# Fitting an antibody to an acidic face of L-2-amino-thiazoline-4-carboxylic acid hydrolase

This site on a Bacillaceae L-2-amino-thiazoline-4-carboxylic acid hydrolase mixes helical carboxylates with hydrophobic side chains and a neighboring strand. A binder has to cover the nonpolar surface while finding partners for any charges it takes out of water.

Target sequence: MFAKLFAQITKVIVDTYGDDGEETVQEGIWEFGENRGYGIAQRARVNGQDNTIENYLPNYDMGRSELFTIEENYTTGEIEQTFKVCPLGQQWADDNMHKYGLVYCTIIDDAIAHGYNNKFNVVHDELLLKHGQCHFRFQLKDEEKEND

Starting antibody Fv: VH: QVQLQESGPGLVKPSETLSLTCTVSGGKLLGRFSRLGWIRQPPGKGLEWIGSIDHSGNTYYNPSLKSRVTISVDTSKNQFSLKMNSMTAADTAVYYCARAFPVPQPRSLEGRTYYFNYWGQGTLVTVSS VL: QSALTQPPSVSGAPGQRVAISCTGSSANISEDVGVHWYQQLPRTAPKLLIYGNDERPSGVPDRFSGSQSGTSASLVITGLQPEDEADYFCQSYDINTGESVFGTGTKVTVL

In silico complex, binder last:
């Protein structure tokens, strides 16, 4: 239900207003994701946990344990995870609404992470709608650049 | 519909500073995900990106021009501007302002690539004594 | 100077297919780093034709298509028409510098 309604509303907005419409939808997704992330931070706090990267997924606002195969790899400043199932992405694929589902998928996870801790980012760099699986990198925000 | 319009002098003397303004109408000047940019095109030549600015005020400049270029925003007038110092005959070009949006594909913290979907009509700037 | 290389010109008769290449590096052309294409008619501003390698904005005819393979991208025009005579530019983003980068440009001539 959510996936279908989201895609249909997004389609009308994007088809009517173009890129300005898409940006408006993205801003709404960002606010929605930040609110979710704030909720995760509160859940961690209730459990006596700090809002660190290792406490993010255990306090996530959606149950996913039986649907996920998680592979974690640590590199400097990152954790990588792979997820094989995304019910929202599958619905958009079934409805041939890939373009509009991608508007959500490319924003939401970073927004949630930011709401949890404003120095944490999540990049959703493999998408079910394009790559057949979801892949995430969790990273501390890069704040110490000498020069660009 | 978002529209962009360049304004400023069409003639600038050598060594003087070019000052151009772009007025954005029909929408916000900048959103969280969009950028504003300046691109120029010398007569008979290709497009050269000058620089861009994002909603946080971060600026990005073409390295060959960076020492002479300043891009700034005036949200109260829904405008952004280009200043370019020490103009020479080689700087004679059509100057475009443009609004850019990110490619929706996932990215690391370094950000996303951008395409320019709204362009002004361009304004010819001639550098001549 | 530009980091993206295009042929200076291509030509075709009306109704034919032409292709324009855009060559770069893995830093600025890949599946995840989209290449964008612009048409510039004489004495007009550039107009977006393709973004993200292969996405066509509303209002762009479907005879324009884009693709990417390796460190190259391509714009294809099928059913070439006299009004397609214009300059075409590719554009990408240098992930090392945060710079927008335009291609050298290609003049399409309709014979």
């Amino acid at each position: 239900m959510f996936a279908k309604l989201f895609a249909q509303i997004t389609k009308v907005i994007v088809d009517t207003y173009g890129d300005d419409g898409e940006e408006t939808v993205q801003e709404g997704i960002w606010e929605f994701g930040e609110n979710r992330g704030y909720g995760i931070a509160q859940r961690a706090r209730v459990n006596g946990q700090d809002n660190t990267i290792e406490n993010y997924l255990p306090n996530y606002d959606m149950g996913r344990s039986e649907l996920f195969t998680i592979e974690e790899n640590y590199t400097t400043g990152e954790i990588e995870q792979t997820f094989k199932v995304c019910p929202l992405g599958q619905q958009w694929a079934d409805d041939n609404m890939h373009k509009y589902g991608l508007v959500y998928c490319t924003i939401i996870d970073d927004a949630i992470a930011h709401g949890y801790n404003n120095k944490f980012n999540v990049v959703h760099d493999e998408l079910l709608l394009k790559h057949g699986q979801c892949h995430f990198r969790f990273q501390l925000k890069d704040e110490e650049k000498e020069n660009d | 519909q978002v529209q962009l319009q360049e304004s400023g002098p069409g003639l600038v003397k050598p060594s003087e500073t070019l000052s151009l303004t772009c007025t954005v109408s029909g929408g916000k000047l900048l959103g969280r995900f969009s950028r504003l940019g300046w691109i120029r095109q010398p007569p008979g030549k290709g497009l050269e990106w000058i620089g861009s600015i994002d909603h946080s005020g971060n600026t990005y400049y073409n390295p060959s021009l960076k020492s002479r270029v300043t891009i700034s925003v005036d949200t109260s007038k829904n405008q952004f501007s280009l200043k370019m110092n020490s103009m020479t005959a080689a700087d004679t070009a059509v100057y475009y302002c443009a609004r850019a949006f990110p490619v929706p594909q996932p990215r690391s913290l370094e950000g996303r690539t951008y395409y320019f979907n709204y362009w002004g009509q361009g304004t010819l700037v001639t550098v001549s004594s | 100077q530009s980091a993206l290389t295009q042929p200076p010109s291509v030509s075709g008769a009306p109704g034919q297919r032409v292709a324009i290449s855009c060559t770069g590096s893995s830093a600025n052309i890949s599946e995840d780093v989209g290449v964008h294409w612009y048409q510039q008619l004489p004495r007009t501003a550039p107009k977006l034709l393709i973004y993200g390698n292969d996405e066509r904005p509303s209002g762009v005819p479907d005879r324009f298509s884009g693709s990417q393979s390796g460190t190259s991208a391509s714009l294809v025009i099928t059913g070439l028409q006299p009004e397609d005579e214009a300059d075409y530019f590719c554009q990408s983003y240098d992930i090392n510098t945060g710079e927008s980068v335009f291609g050298t440009g290609t003049k399409v001539t309709v014979l």

Numbering is sequential along each chain. Antibody residues are labeled VH or VL, and the baseline is the best design so far. All structures and outcomes are model predictions, and experiments might show something different.

## Round 1: VH lysine 28 to arginine

VH Lys28, in CDR-H1, forms a salt bridge with target Glu27. Arginine is predicted to leave the stability of the complex about the same, so lysine stays.

The bridge persists and a hydrogen bond to target Thr24 appears, but the pose shifts, costing VH Pro106 and Tyr115 some of their interactions. Gains and losses may cancel.

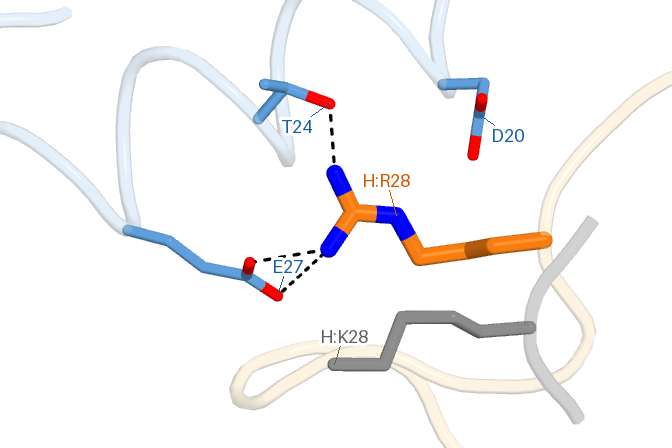
VH lysine 28 to arginine near target Asp20, Thr24 and Glu27, with the old side chain gray, the new one orange and target residues blue. Each close-up shows one of several predicted models, with close polar atoms joined by dashes; a bond that most other predictions lack is treated as absent in the text.

## Round 2: VH proline 104 to leucine

VH Pro104, in CDR-H3, only grazes target Glu22 and Thr106. The change is predicted to stabilize the complex and enters the baseline.

Leucine rests against target Leu102 and Val103, probably burying hydrophobic surface that the compact proline ring cannot reach.

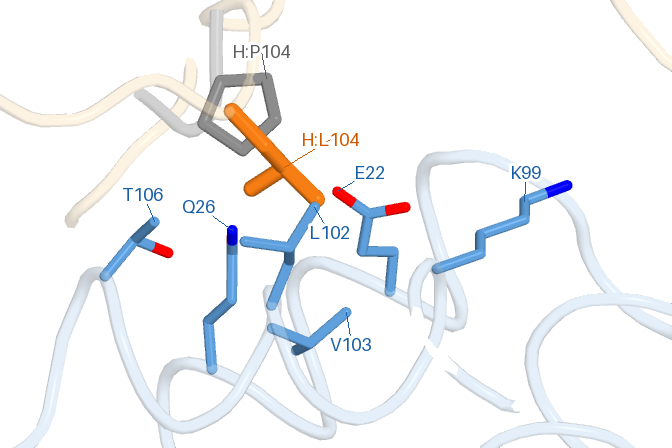
VH proline 104 to leucine beside target Glu22, Leu102, Val103 and Thr106.

## Round 3: VH phenylalanine 101 to tyrosine

VH Phe101, in CDR-H3, lies against target Asp19 and Glu23. Predicted stability is essentially unchanged with tyrosine, and the baseline stands.

The new ring also reaches target Asp20, while VH Tyr118 loses its packing there. The contact seems simply to change hands.

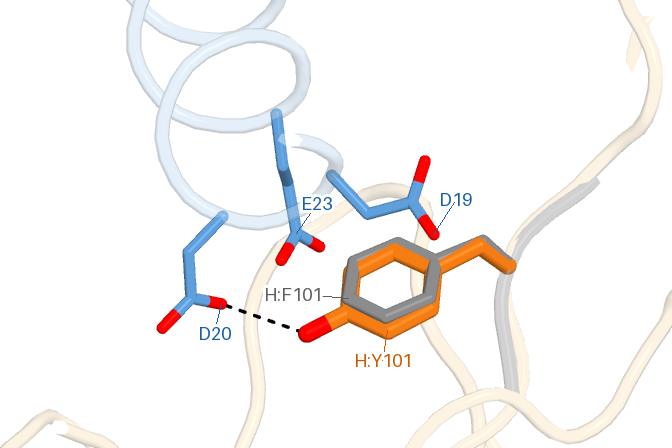
VH phenylalanine 101 to tyrosine with target Asp19, Asp20 and Glu23.

## Round 4: VH tyrosine 115 to valine

VH Tyr115, in CDR-H3, both touches and hydrogen-bonds to target Asp19. Valine is predicted to destabilize the complex sharply and is discarded.

No reliable pose emerges. A short side chain without a hydroxyl presumably can neither cover the carboxylate nor donate to it.

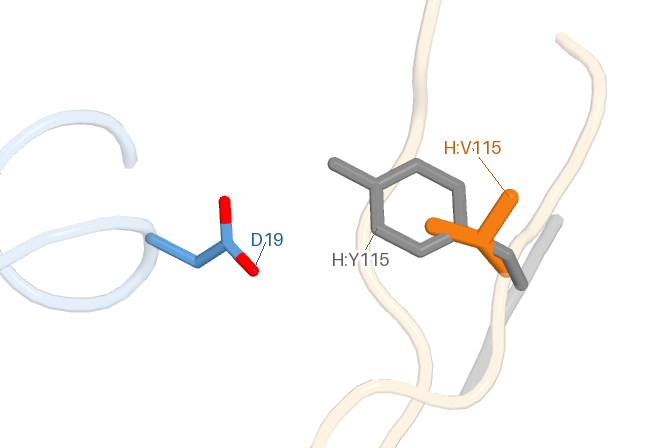
VH tyrosine 115 to valine next to target Asp19.

## Round 5: VH phenylalanine 101 to isoleucine and arginine 112 to glutamine

VH Phe101 contacts target Asp19 and Glu23, while VH Arg112, also in CDR-H3, leans on target Thr106 and hydrogen-bonds to its backbone. Together the changes are predicted to destabilize the complex greatly, and neither is kept.

The binding mode becomes uncertain. Losing the flat ring, the long cationic donor or both could be responsible.

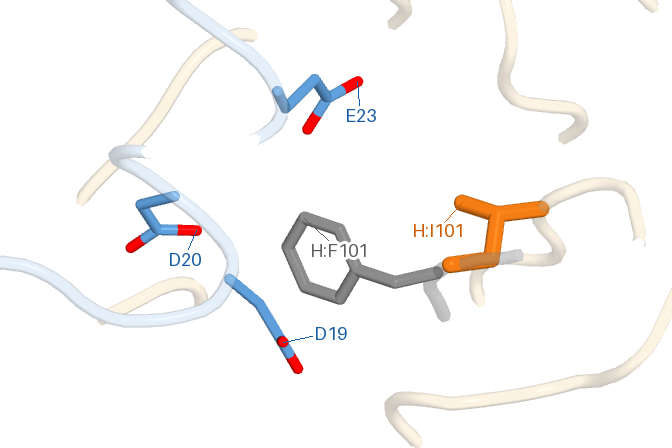
VH phenylalanine 101 to isoleucine with target Asp19, Asp20 and Glu23.

## Round 6: VH phenylalanine 33 to tyrosine and leucine 104 to threonine

VH Phe33, in CDR-H1, nestles among target Glu23, Gln26, Glu27, Trp30 and Ile107, and its backbone hydrogen-bonds to Glu23. VH Leu104 covers target Leu102 and Val103. A large destabilization is predicted, so the baseline holds.

The pair yields no dependable pose. Each change brings a hydroxyl to a largely nonpolar contact, but their effects cannot be separated.

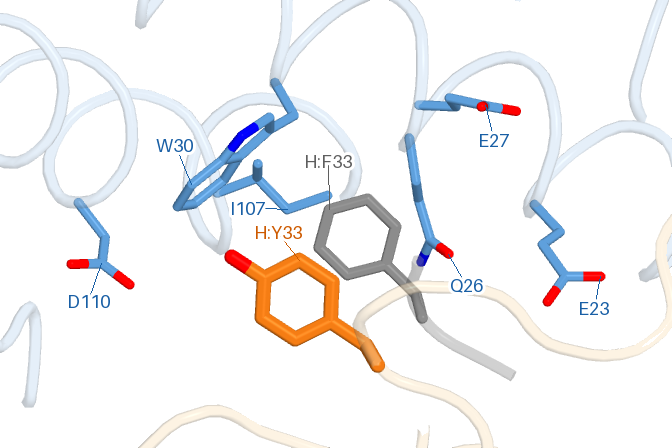
VH phenylalanine 33 to tyrosine among target Glu23, Gln26, Glu27, Trp30, Ile107 and Asp110.

## Round 7: VH phenylalanine 33 to tryptophan

This round alters only VH Phe33, in its niche by target Trp30 and Ile107. Tryptophan is predicted to destabilize the complex severely and is dropped.

The antibody cannot be placed with confidence. Perhaps the indole is too bulky for the space.

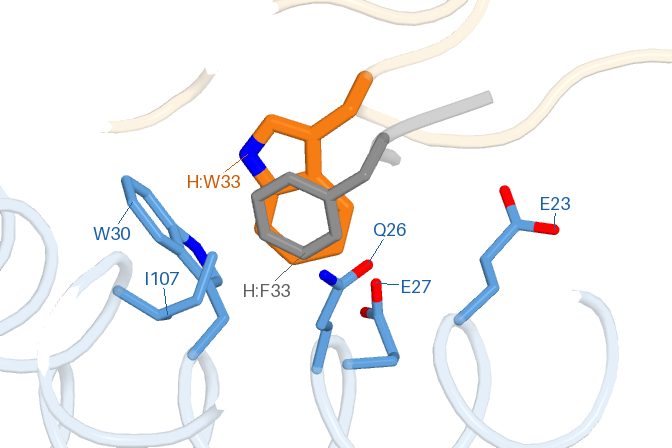
VH phenylalanine 33 to tryptophan among target Glu23, Gln26, Glu27, Trp30 and Ile107.

## Round 8: VH phenylalanine 33 to glutamine

Here a flexible amide replaces the same ring beside target Trp30 and Ile107. This too is predicted to destabilize the complex strongly, and phenylalanine remains.

Again the pose is unresolved. Taken with tryptophan, the result suggests that the niche selects for both size and nonpolar character.

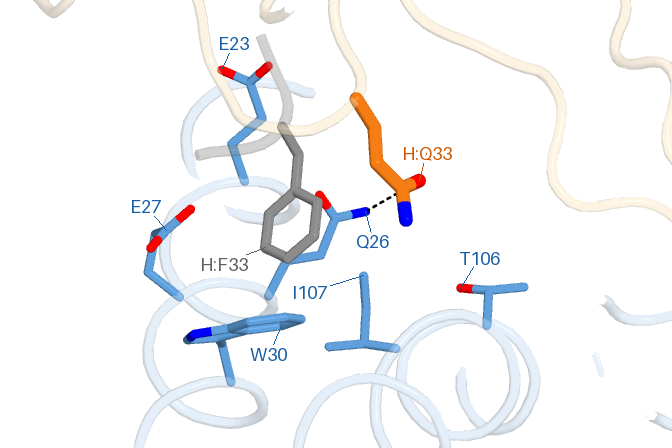
VH phenylalanine 33 to glutamine among target Glu23, Gln26, Glu27, Trp30, Thr106 and Ile107.

## Round 9: VH serine 34 to aspartate and phenylalanine 101 to histidine

VH Ser34, in CDR-H1, hydrogen-bonds to target Glu23 through both backbone and hydroxyl. VH Phe101 touches that glutamate and target Asp19. The combination is predicted to destabilize the complex heavily and is set aside.

No trustworthy pose is available. Repulsion between the new aspartate and Glu23 is plausible, though histidine may also contribute.

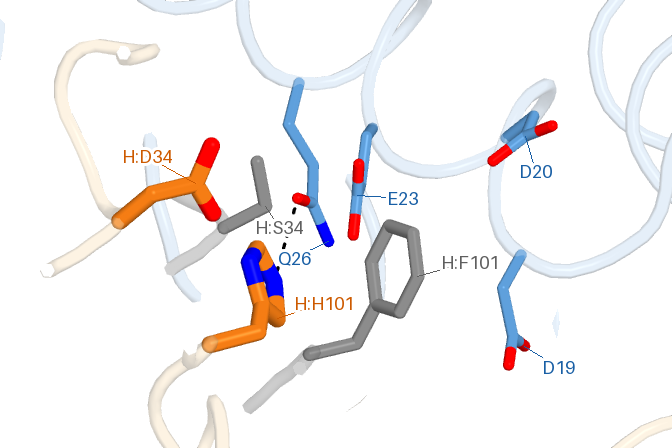
VH serine 34 to aspartate and phenylalanine 101 to histidine near target Asp19, Asp20, Glu23 and Gln26.

## Round 10: VH arginine 107 to glycine

VH Arg107, in CDR-H3, merely brushes target His124. Removing its side chain is predicted to stabilize the complex, and glycine joins the baseline.

VH Gly107 makes a backbone-to-backbone hydrogen bond with His124. Its conformational freedom probably lets the loop line up with the target strand.

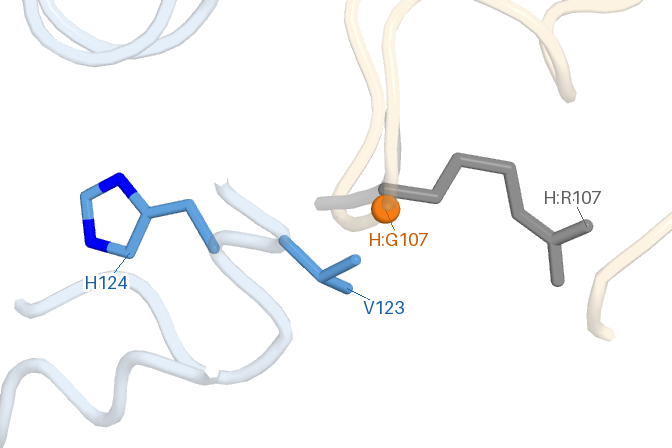
VH arginine 107 to glycine beside target Val123 and His124.

## Round 11: VH proline 102 to methionine and glutamine 105 to glycine

In CDR-H3, VH Pro102 has no lasting target contact, and VH Gln105 skims target Thr106 and Leu127. The pair is predicted to stabilize the complex, and both changes carry forward.

Methionine lightly touches target Gln26 and Ile107, glycine grazes target Thr106, Leu127 and Lys130, and VH Pro106 leaves target Asp125. These faint contacts do not explain the gain. The loop may be more relaxed, but neither change can be credited alone.

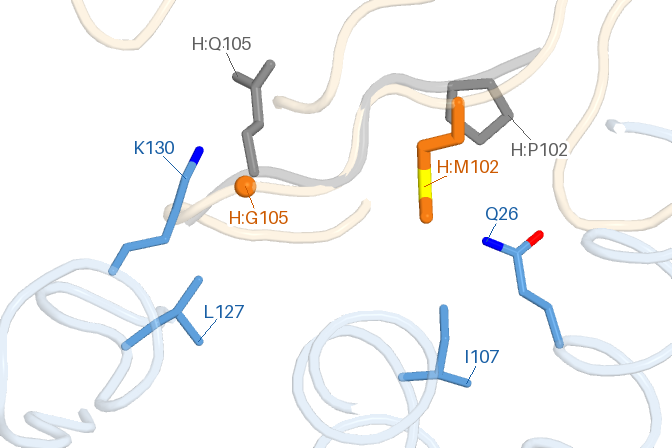
VH proline 102 to methionine and glutamine 105 to glycine near target Gln26, Ile107, Leu127 and Lys130.

## Round 12: VH leucine 109 to valine

VH Leu109, in CDR-H3, now sits against target Trp30 and Asp110. The prediction for valine is a strongly destabilized complex, so leucine is retained.

In a shifted pose, valine contacts target His124 and Leu127 and pairs backbones with His124. Meanwhile VH Leu104 leaves target Leu102 and Val103, and VH Phe33 loses its backbone bond to target Glu23. Leucine's extra reach may hold the loop in register.

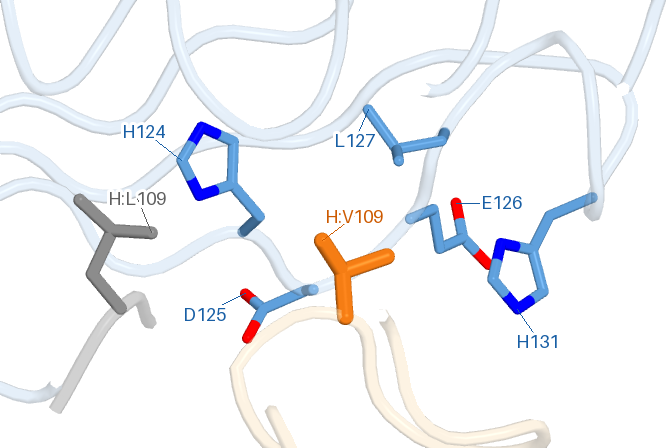
VH leucine 109 to valine near target His124, Asp125, Glu126, Leu127 and His131, with the old binder laid onto the new pose.

## Round 13: VH serine 34 to histidine

VH Ser34 engages target Glu23 with its backbone and hydroxyl. Histidine is predicted to destabilize the complex and is not adopted.

Its side chain still hydrogen-bonds to Glu23, but the backbone bonds from VH positions 33 and 34 disappear, and contacts around target Asp20 rearrange. The larger ring likely holds the loop away from the carboxylate.

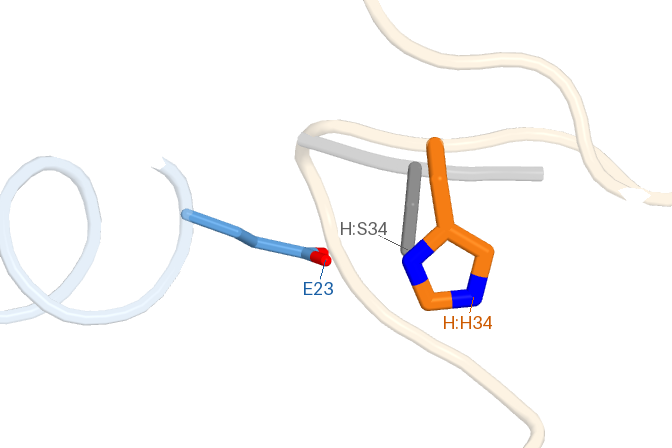
VH serine 34 to histidine beside target Glu23.

## Round 14: VH alanine 100 to glutamate

VH Ala100, near the base of CDR-H3, makes no persistent target contact. Glutamate is predicted to destabilize the complex substantially, leaving the baseline as it is.

The new side chain also lacks steady contact, yet the pose moves. VH Phe33 and Ser34 lose their backbone bonds to target Glu23, and VH Leu104 slips off target Val103. The effect appears indirect, perhaps through loop distortion or added negative charge near an acidic surface.

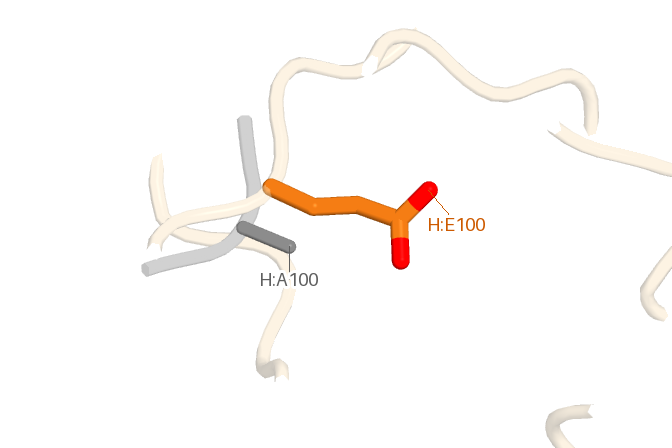
VH alanine 100 to glutamate, with no target residue close enough to be drawn.

## The resulting design

The best design is the round 11 baseline, carrying VH Met102, Leu104, Gly105 and Gly107, with VL unchanged. Its complex is predicted to be far more stable than the starting one, although confidence in the interface is only moderate.

Final sequence: VH: QVQLQESGPGLVKPSETLSLTCTVSGGKLLGRFSRLGWIRQPPGKGLEWIGSIDHSGNTYYNPSLKSRVTISVDTSKNQFSLKMNSMTAADTAVYYCARAFMVLGPGSLEGRTYYFNYWGQGTLVTVSS VL: QSALTQPPSVSGAPGQRVAISCTGSSANISEDVGVHWYQQLPRTAPKLLIYGNDERPSGVPDRFSGSQSGTSASLVITGLQPEDEADYFCQSYDINTGESVFGTGTKVTVL

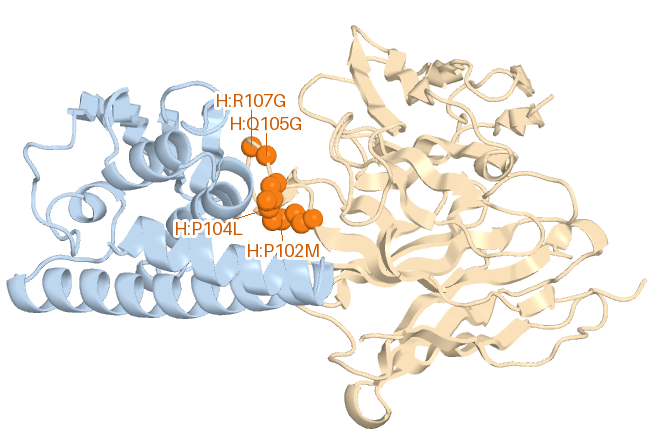
The whole final complex, with the target pale blue, the binder pale orange and side chains that differ from the start as orange spheres.

## What this target wants from a binder

Along the acidic helix, the predictions favor donors and cations. VH Tyr115 and Asn117 meet target Asp19, VH Tyr118 meets target Asp20, and a small VH Ser34 joins Arg99 at target Glu23. Lysine or arginine serves at VH 28 opposite target Glu27, as does phenylalanine or tyrosine at VH 101 over target Asp19.

On the nonpolar surface, they favor closely fitted side chains: VH Phe33 by target Trp30 and Ile107, VH Leu104 on target Leu102 and Val103, and VH Leu109 against target Trp30. Glycine at VH 107 appears to allow backbone pairing with target His124. VH Arg112 bonds to the backbone of target Thr106 and VH Glu110 bridges to target Lys141, though neither is tested alone.

The predictions argue against enlarging VH Phe33 or making it polar, shortening VH Leu109 or Tyr115, adding bulk at VH 34, and placing an acid at VH 100. They give little reward for a new contact that displaces the backbone bonds to target Glu23.